# Minibinder variants against the PpiC domain of PrsA 2

The target is the PpiC domain of the foldase PrsA 2 from Bacillus anthracis.

Target sequence: KPEIKASHILVSDENEAKEIKKKLDTGASFEELAKQESQDLLSKEKGGDLGYFHSGAMTPEFETAAYKLKIGQISDPVQSPNGYHIIKLTG

Starting binder sequence: GEMGPSERAQEEILKEATKFIKKIKKKKGGKLTRKEVRKEMQKFMPPVNDENLDRLTEKVMAALAAQ

The two are predicted to dock like this:
């Protein structure tokens, strides 16, 4: 599998993740919402940016969702052991 | 091998993670155990799987010990 580049917003509550997706679907900035809402302390300050990663680097739930996206596409909420992710494929 | 995009990203993550853990260590006034560092790393990088979290934690521990 190729390396991919993704951003995410991590929250612990499914309803919170759904509200974030709704805002994104109506035009809110992914990067600003990540800075405001994400619980992932490293990526939140980078607008959710995780950089490039290999297959096998992230949790299976995260990777399965991320690899299904087209560039620029934003996932629905994805549950993992970490909580709920909203994922954007960026490269 | 060569430093690819994911390897550059990992190197930047290591630098930021080491800075973050150093700040926590200073705030707590002492040493952090490997378990404590791992737990803070997990908050810091939640989508990373357990194997890579462990690997990164060891690198952070080594970086702190070299100071």
């Amino acid at each position: 599998k190729p390396e991919i580049k993704a951003s995410h917003i991590l929250v612990s509550d499914e309803n919170e993740a759904k509200e974030i997706k709704k805002k994104l679907d109506t035009g809110a900035s992914f990067e600003e919402l990540a800075k405001q809402e994400s619980q992932d302390l490293l990526s939140k300050e980078k607008g959710g940016d995780l950089g490039y990663f290999h297959s096998g680097a992230m949790t299976p739930e995260f990777e399965t969702a991320a690899y299904k996206l087209k560039i620029g596409q934003i996932s629905d909420p994805v549950q993992s052991p970490n909580g709920y992710h909203i994922i954007k494929l960026t490269g | 091998g060569e430093m690819g995009p994911s390897e550059r990203a990992q190197e930047e993550i290591l630098k930021e993670a080491t800075k973050f853990i150093k700040k926590i260590k200073k705030k707590k006034g002492g040493k952090l155990t490997r378990k404590e560092v791992r737990k803070e790393m997990q908050k810091f990088m939640p989508p990373v799987n357990d194997e890579n979290l462990d690997r990164l934690t060891e690198k952070v521990m080594a970086a702190l010990a070299a100071q």

All structures and changes in binding described here are computed, not measured in the lab.

1. The first variant changes S to A at position 6, in the binder's first helix, and gains predicted affinity over the start. Serine hydrogen-bonds to target E3 and H54. Alanine rests against target E3, Y52, F53 and H54 and bonds to E3 through its backbone, while binder E7 takes up a bond to H54. A small nonpolar group seems to suit this largely aromatic patch. The replacement is carried forward.

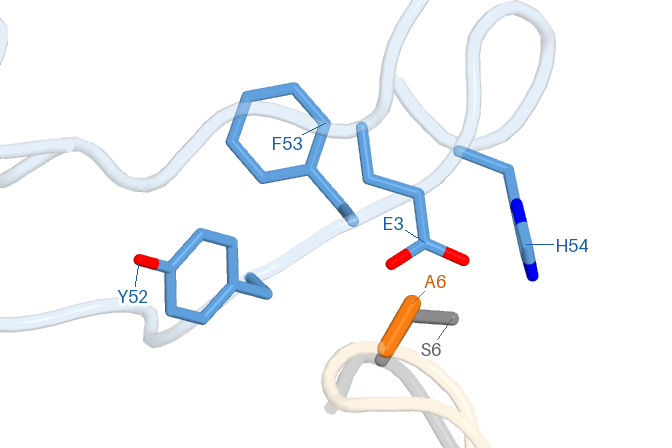
S to A at position 6 beside target E3, Y52, F53 and H54, with the old side chain gray, the new one orange and target residues blue. Dashes in these pictures mark polar contacts in a single prediction; the discussion ignores those that don't recur across predictions.

2. With A to K at position 6 and F to W at position 20, both in helix 1, the predicted strength of binding shrinks sharply. The binder can no longer be placed reliably on the target. Lysine may be too long for the patch that holds alanine, though the tryptophan could also contribute. Neither is kept.

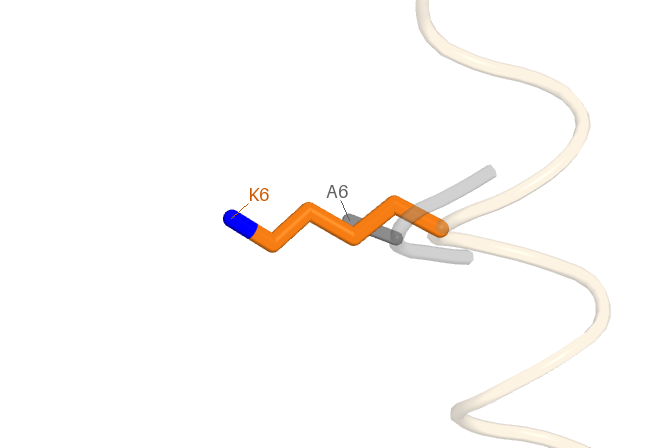
A to K at position 6, with the old binder laid onto the new pose and no target residue near enough to draw.

3. The variant with E to D at position 12 in helix 1 and P to A at position 46, in the loop after helix 2, is predicted to engage the target about as strongly as the best design so far. Position 12 has no lasting contact either way. Alanine loses proline's contact with target L10 but stays against target D40 and N82, adding a backbone hydrogen bond to D40 that may compensate. The variant is set aside.

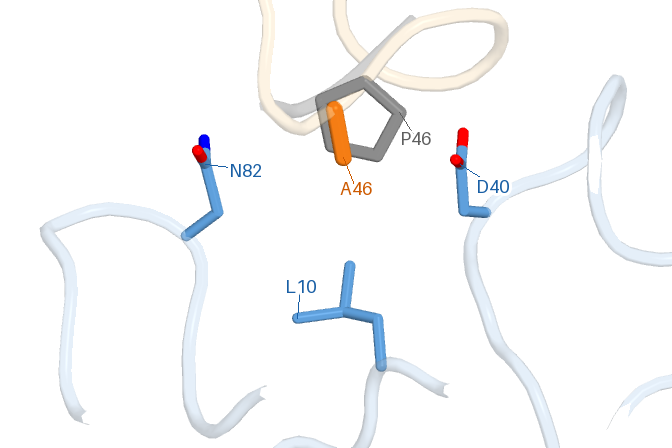
P to A at position 46, with target L10, D40 and N82.

4. Changing A to W at position 6 and V to T at loop position 48 costs predicted affinity. Beforehand, binder V48 only grazes target A57, M58 and T59; afterwards, the binder's placement is uncertain. A bulky ring at position 6 plausibly crowds the patch around target Y52, although the two replacements are not separated. Both are dropped.

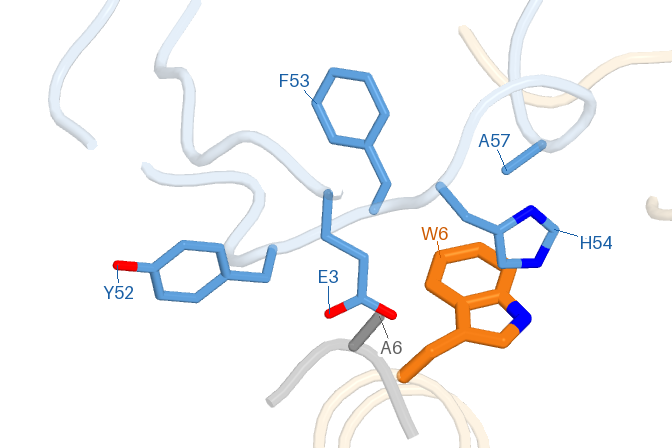
A to W at position 6, with target E3, Y52, F53, H54 and A57.

5. For the variant with E to Y at position 7 in helix 1 and P to Y at loop positions 46 and 47, computed binding strength falls steeply. No dependable arrangement of the complex emerges. In the best design so far, binder E7 bonds to target H54, and binder P47 nestles among target H8, L50, M58 and F62. That mostly hydrophobic pocket may not accommodate tyrosine. None of the three is kept.

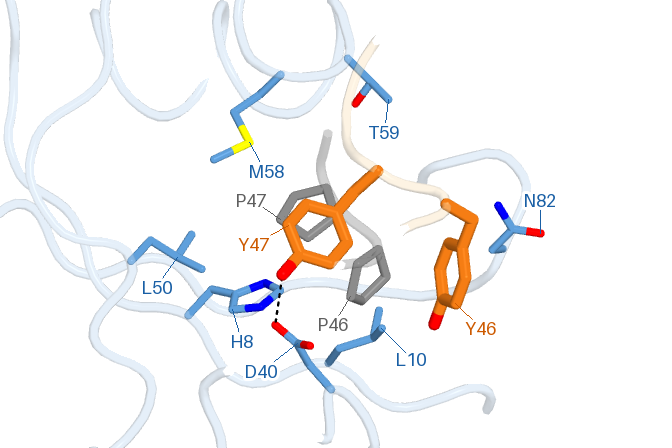
P to Y at positions 46 and 47, with target H8, L10, D40, L50, M58, T59 and N82.

6. With E to Q at position 16 in helix 1, K to H at position 43 in helix 2 and N to W at loop position 49, the modelled binder probably engages the target less strongly than the best design so far. Binder Q16 loses the salt bridge to target K46 and the contact with target L42, while H43 settles against target L41. Binder W49 reaches target T59 and P60 but gives up the hydrogen bond to the backbone of target G56. The lost polar interactions may outweigh the added packing, and the variant is not retained.

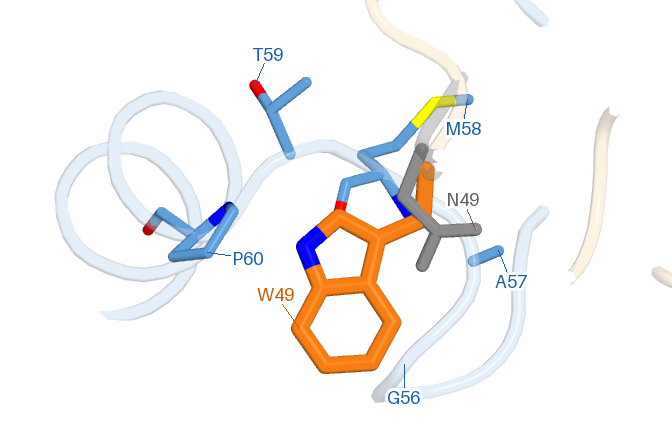
N to W at position 49, with target G56, A57, M58, T59 and P60.

7. The variant with P to A at position 46 and N to V at position 52, in helix 3, roughly keeps its predicted affinity. Alanine behaves as in variant 3. Valine exchanges asparagine's hydrogen bonds to the backbone of target G56 and A57 for nonpolar contact with A57, apparently an even trade here. The best design so far is unchanged.

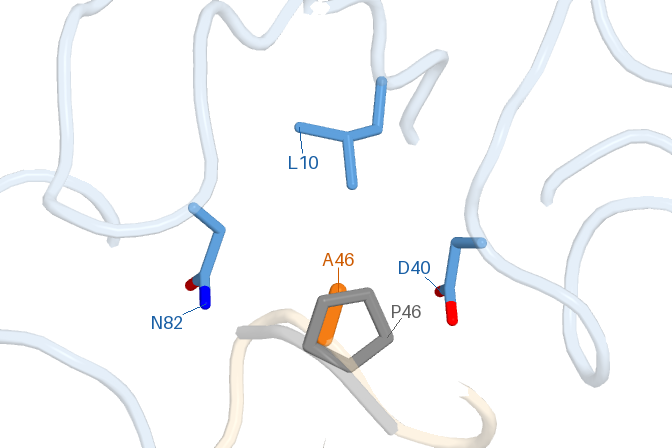
P to A at position 46, beside target L10, D40 and N82.

8. With I to R at position 13 and K to F at position 25, both in helix 1, plus N to V at position 52, the predicted strength of binding grows greatly. Binder I13 lies against target L42, whereas R13 only brushes target D40, L42, L50 and M58. Position 25 makes no stable contact, and V52 again meets target A57. Elsewhere, binder A9 reaches target G51, F20 meets target L42, and K43 forms a backbone hydrogen bond with target L41. The binder may be seated better overall, but no single contact explains so large a gain. All three replacements are carried forward.

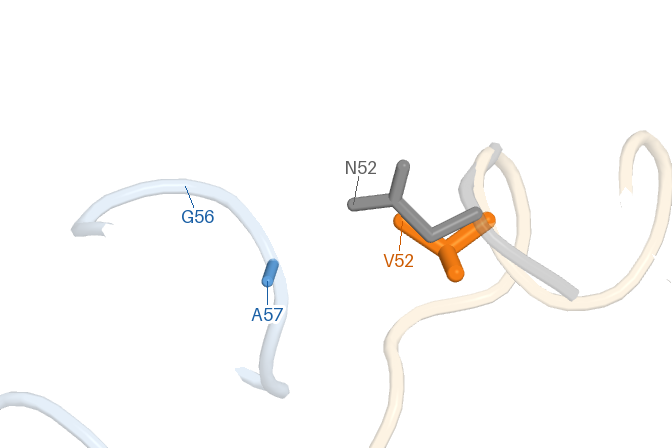
N to V at position 52, with target G56 and A57.

9. The variant with E to F at position 7, N to Q at position 49 and V to A at position 52 is expected to engage the target far less strongly than the best design so far. Its position on the target is too uncertain to read contacts from. Glutamine's extra length might disrupt the bonds that binder N49 makes to the backbone of target G56 and M58, and alanine offers target A57 less surface than valine. The variant is dropped.

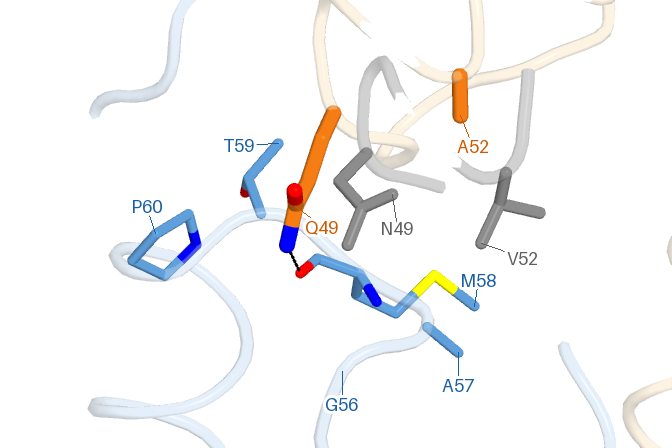
N to Q at position 49 and V to A at position 52, with target G56 through P60.

10. Changing E to N at position 2 and G to S at position 4, in the binder's opening loop, brings a slight gain in predicted affinity. Position 2 has no regular partner before or after. Serine adds a hydrogen bond to target E3, and the backbone of binder A6 regains its own bond to that residue. Removing a negative charge from this end of the binder might also help. Both replacements are kept.

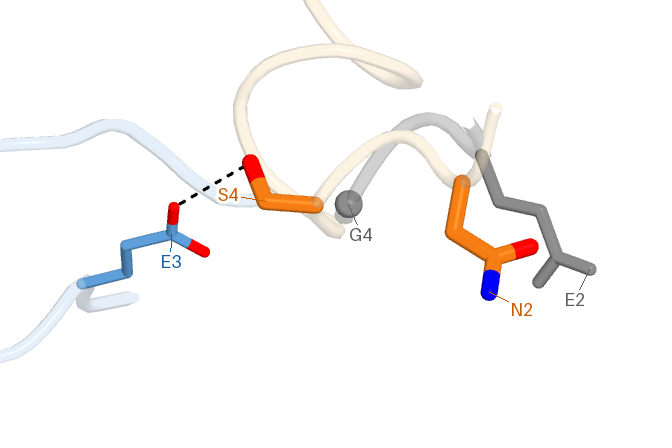
G to S at position 4 and E to N at position 2, with target E3.

11. For the variant with A to K at position 6 and A to Q at position 9, both in helix 1, modelled binding strength shrinks greatly. Lysine forms a salt bridge with target E3 but leaves target Y52, F53 and H54. Glutamine stays on target G51 and adds a bond to the backbone of Y52, yet binder S4 loses target E3 and binder P5 loses Y52. The longer side chains seem to lift the start of the helix away, at a cost the new polar contacts do not repay. Neither is kept.

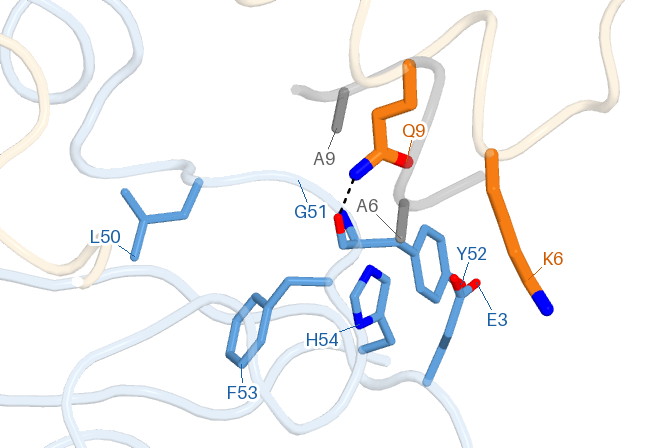
A to K at position 6 and A to Q at position 9, with target E3 and L50 through H54.

12. With E to L at position 16 and A to I at position 17 in helix 1, plus N to I at position 49, the binder is predicted to engage the target much less strongly than the best design so far. Binder L16 and I17 both contact target L42, but the salt bridge to target K46 is gone. Binder I49 keeps the backbone pairing with target A57, though its side chain cannot bond to target G56 or M58. Hydrophobic contact appears a poor substitute for these polar links, and the variant is discarded.

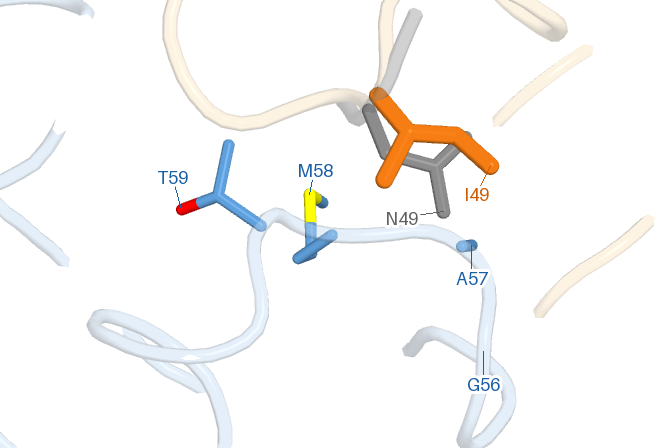
N to I at position 49, with target G56, A57, M58 and T59.

13. The variant with R to K at position 13 and N to A at position 49 loses a great deal of predicted affinity. Lysine lies against target L50 and bonds to its backbone. Alanine lacks the amide that bonds to target G56 and M58, a likely but not isolated cause of the loss. Binder A9 also parts from target G51, and P47 from target H8. Neither replacement is retained.

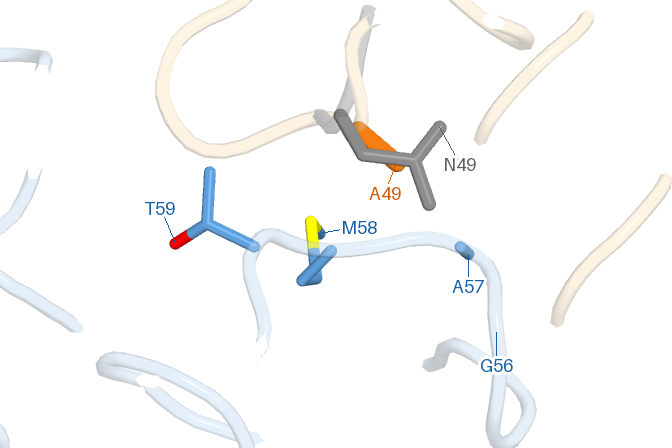
N to A at position 49, with target G56, A57, M58 and T59.

14. With F to L at position 20 in helix 1 and E to D at position 58 in helix 3, the computed strength of binding grows slightly. Leucine only skims target L42, which phenylalanine contacts more fully, and binder position 58 has no persistent partner in either form. The contacts do not explain the gain. Both replacements are carried forward.

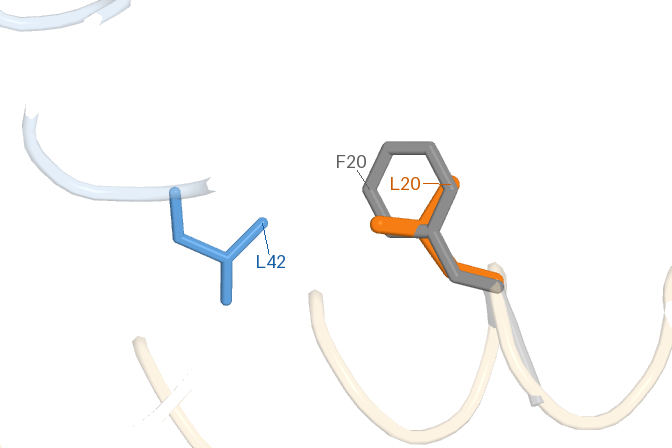
F to L at position 20, with target L42.

15. The variant with T to S at position 33, in the loop after helix 1, and E to L at position 40 in helix 2 is expected to engage the target about as strongly as the best design so far. Neither position has a lasting target contact. Binder E16 slips off target L42 and K43 off target L41, with no evident cost. The variant is set aside.

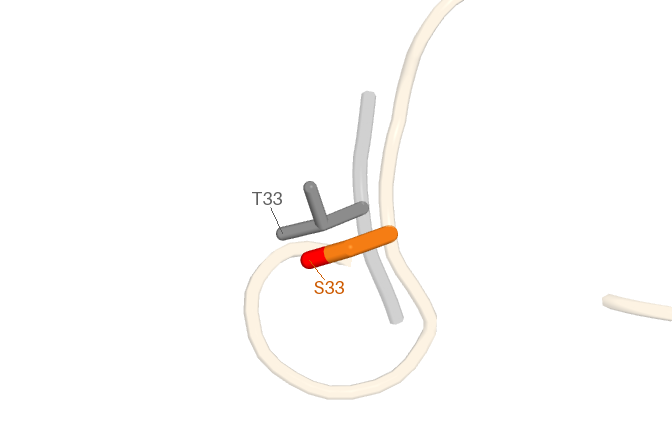
T to S at position 33, with no target residue near enough to draw.

16. Changing A to H at position 9, R to M at position 13 and N to W at position 49 causes a large loss of predicted affinity. Histidine covers target G51 and Y52, methionine meets target L42, and tryptophan spreads over target M58, T59 and P60. However, the side-chain bonds from position 49 to the target backbone vanish, and binder V52 leaves target A57. Added bulk again seems unable to replace the asparagine's bonds, though any of the three replacements may contribute. All are dropped.

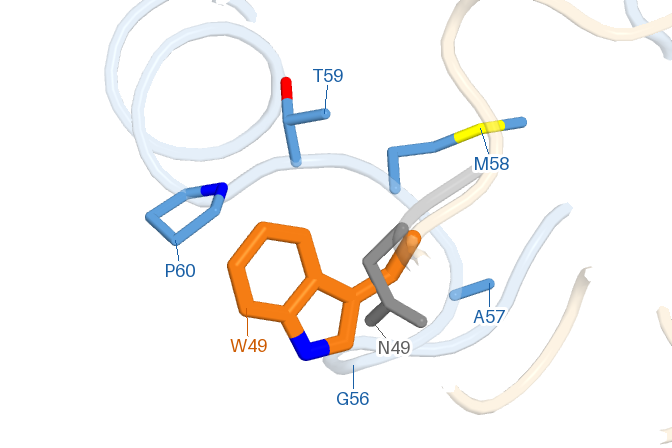
N to W at position 49, beside target G56 through P60.

17. With T to S at position 33 and L to I at position 53 in helix 3, predicted binding strength persists at about the same level. Neither position holds on to the target before or after. Binder P47 gains contact with target H85, while E16 loses target L42 and K43 loses target L41. The pair is not adopted.

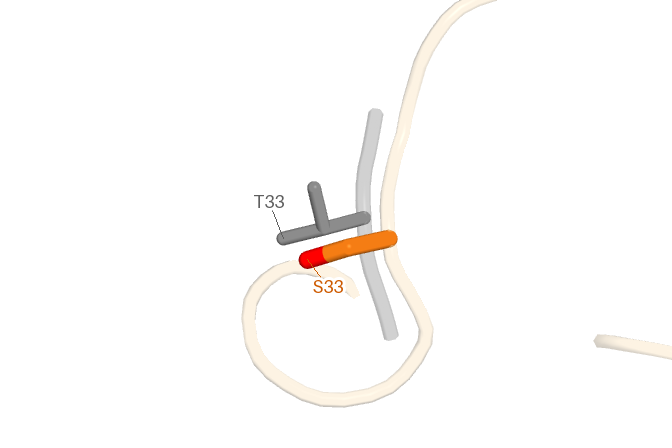
T to S at position 33, with no target residue in drawing range.

18. The variant with L to I at position 53 alone is predicted to engage the target about as strongly as the best design so far. Binder P47 again reaches target H85, and binder K43 and F44 part from target L41. The exchange is conservative and outside the interface, which likely explains its small effect. It is not kept.

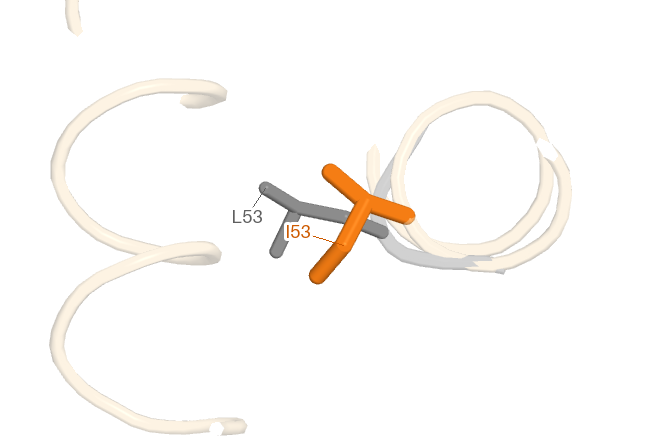
L to I at position 53, with no target residue near enough to draw.

The best design overall is variant 14, which accumulates the replacements of variants 1, 8, 10 and 14 and is predicted to bind far more strongly than the start.

Final binder sequence: GNMSPAERAQEERLKEATKLIKKIFKKKGGKLTRKEVRKEMQKFMPPVNDEVLDRLTDKVMAALAAQ

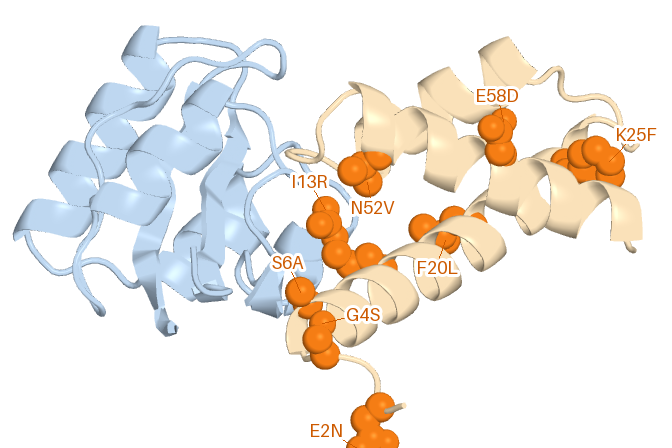
The whole final complex, with the target pale blue, the binder pale orange and side chains that differ from the start as orange spheres.

The predictions favor a binder that meets three parts of this target. Along target E3 and G51 through H54, they favor small residues: serine at binder position 4 to bond with E3, proline at 5 against target Y52, and alanine at 6 and 9. Of these, only the benefit of alanine over serine at position 6 is shown in isolation. Around target L41, L42 and K46, they favor glutamate at binder position 16 for the salt bridge, with binder K43 and F44 against the leucines, although the K43 contacts appear dispensable.

At target G56 through T59 and the adjoining pocket, the predictions favor a compact proline at binder position 47, asparagine at 49 to bond with the target backbone, and valines at 48 and 52 against target M58 and A57. Binder position 46 accepts proline or alanine. The large predicted gain with binder R13, F25 and V52 belongs to the three as a set, while the replacements tried at positions 12, 33, 40 and 53 make little difference.

The changes to avoid, each seen only alongside other replacements, are long or bulky side chains at binder positions 6 and 9, tyrosines at 46 and 47, loss of the negative charge at 16, and loss of the asparagine at 49.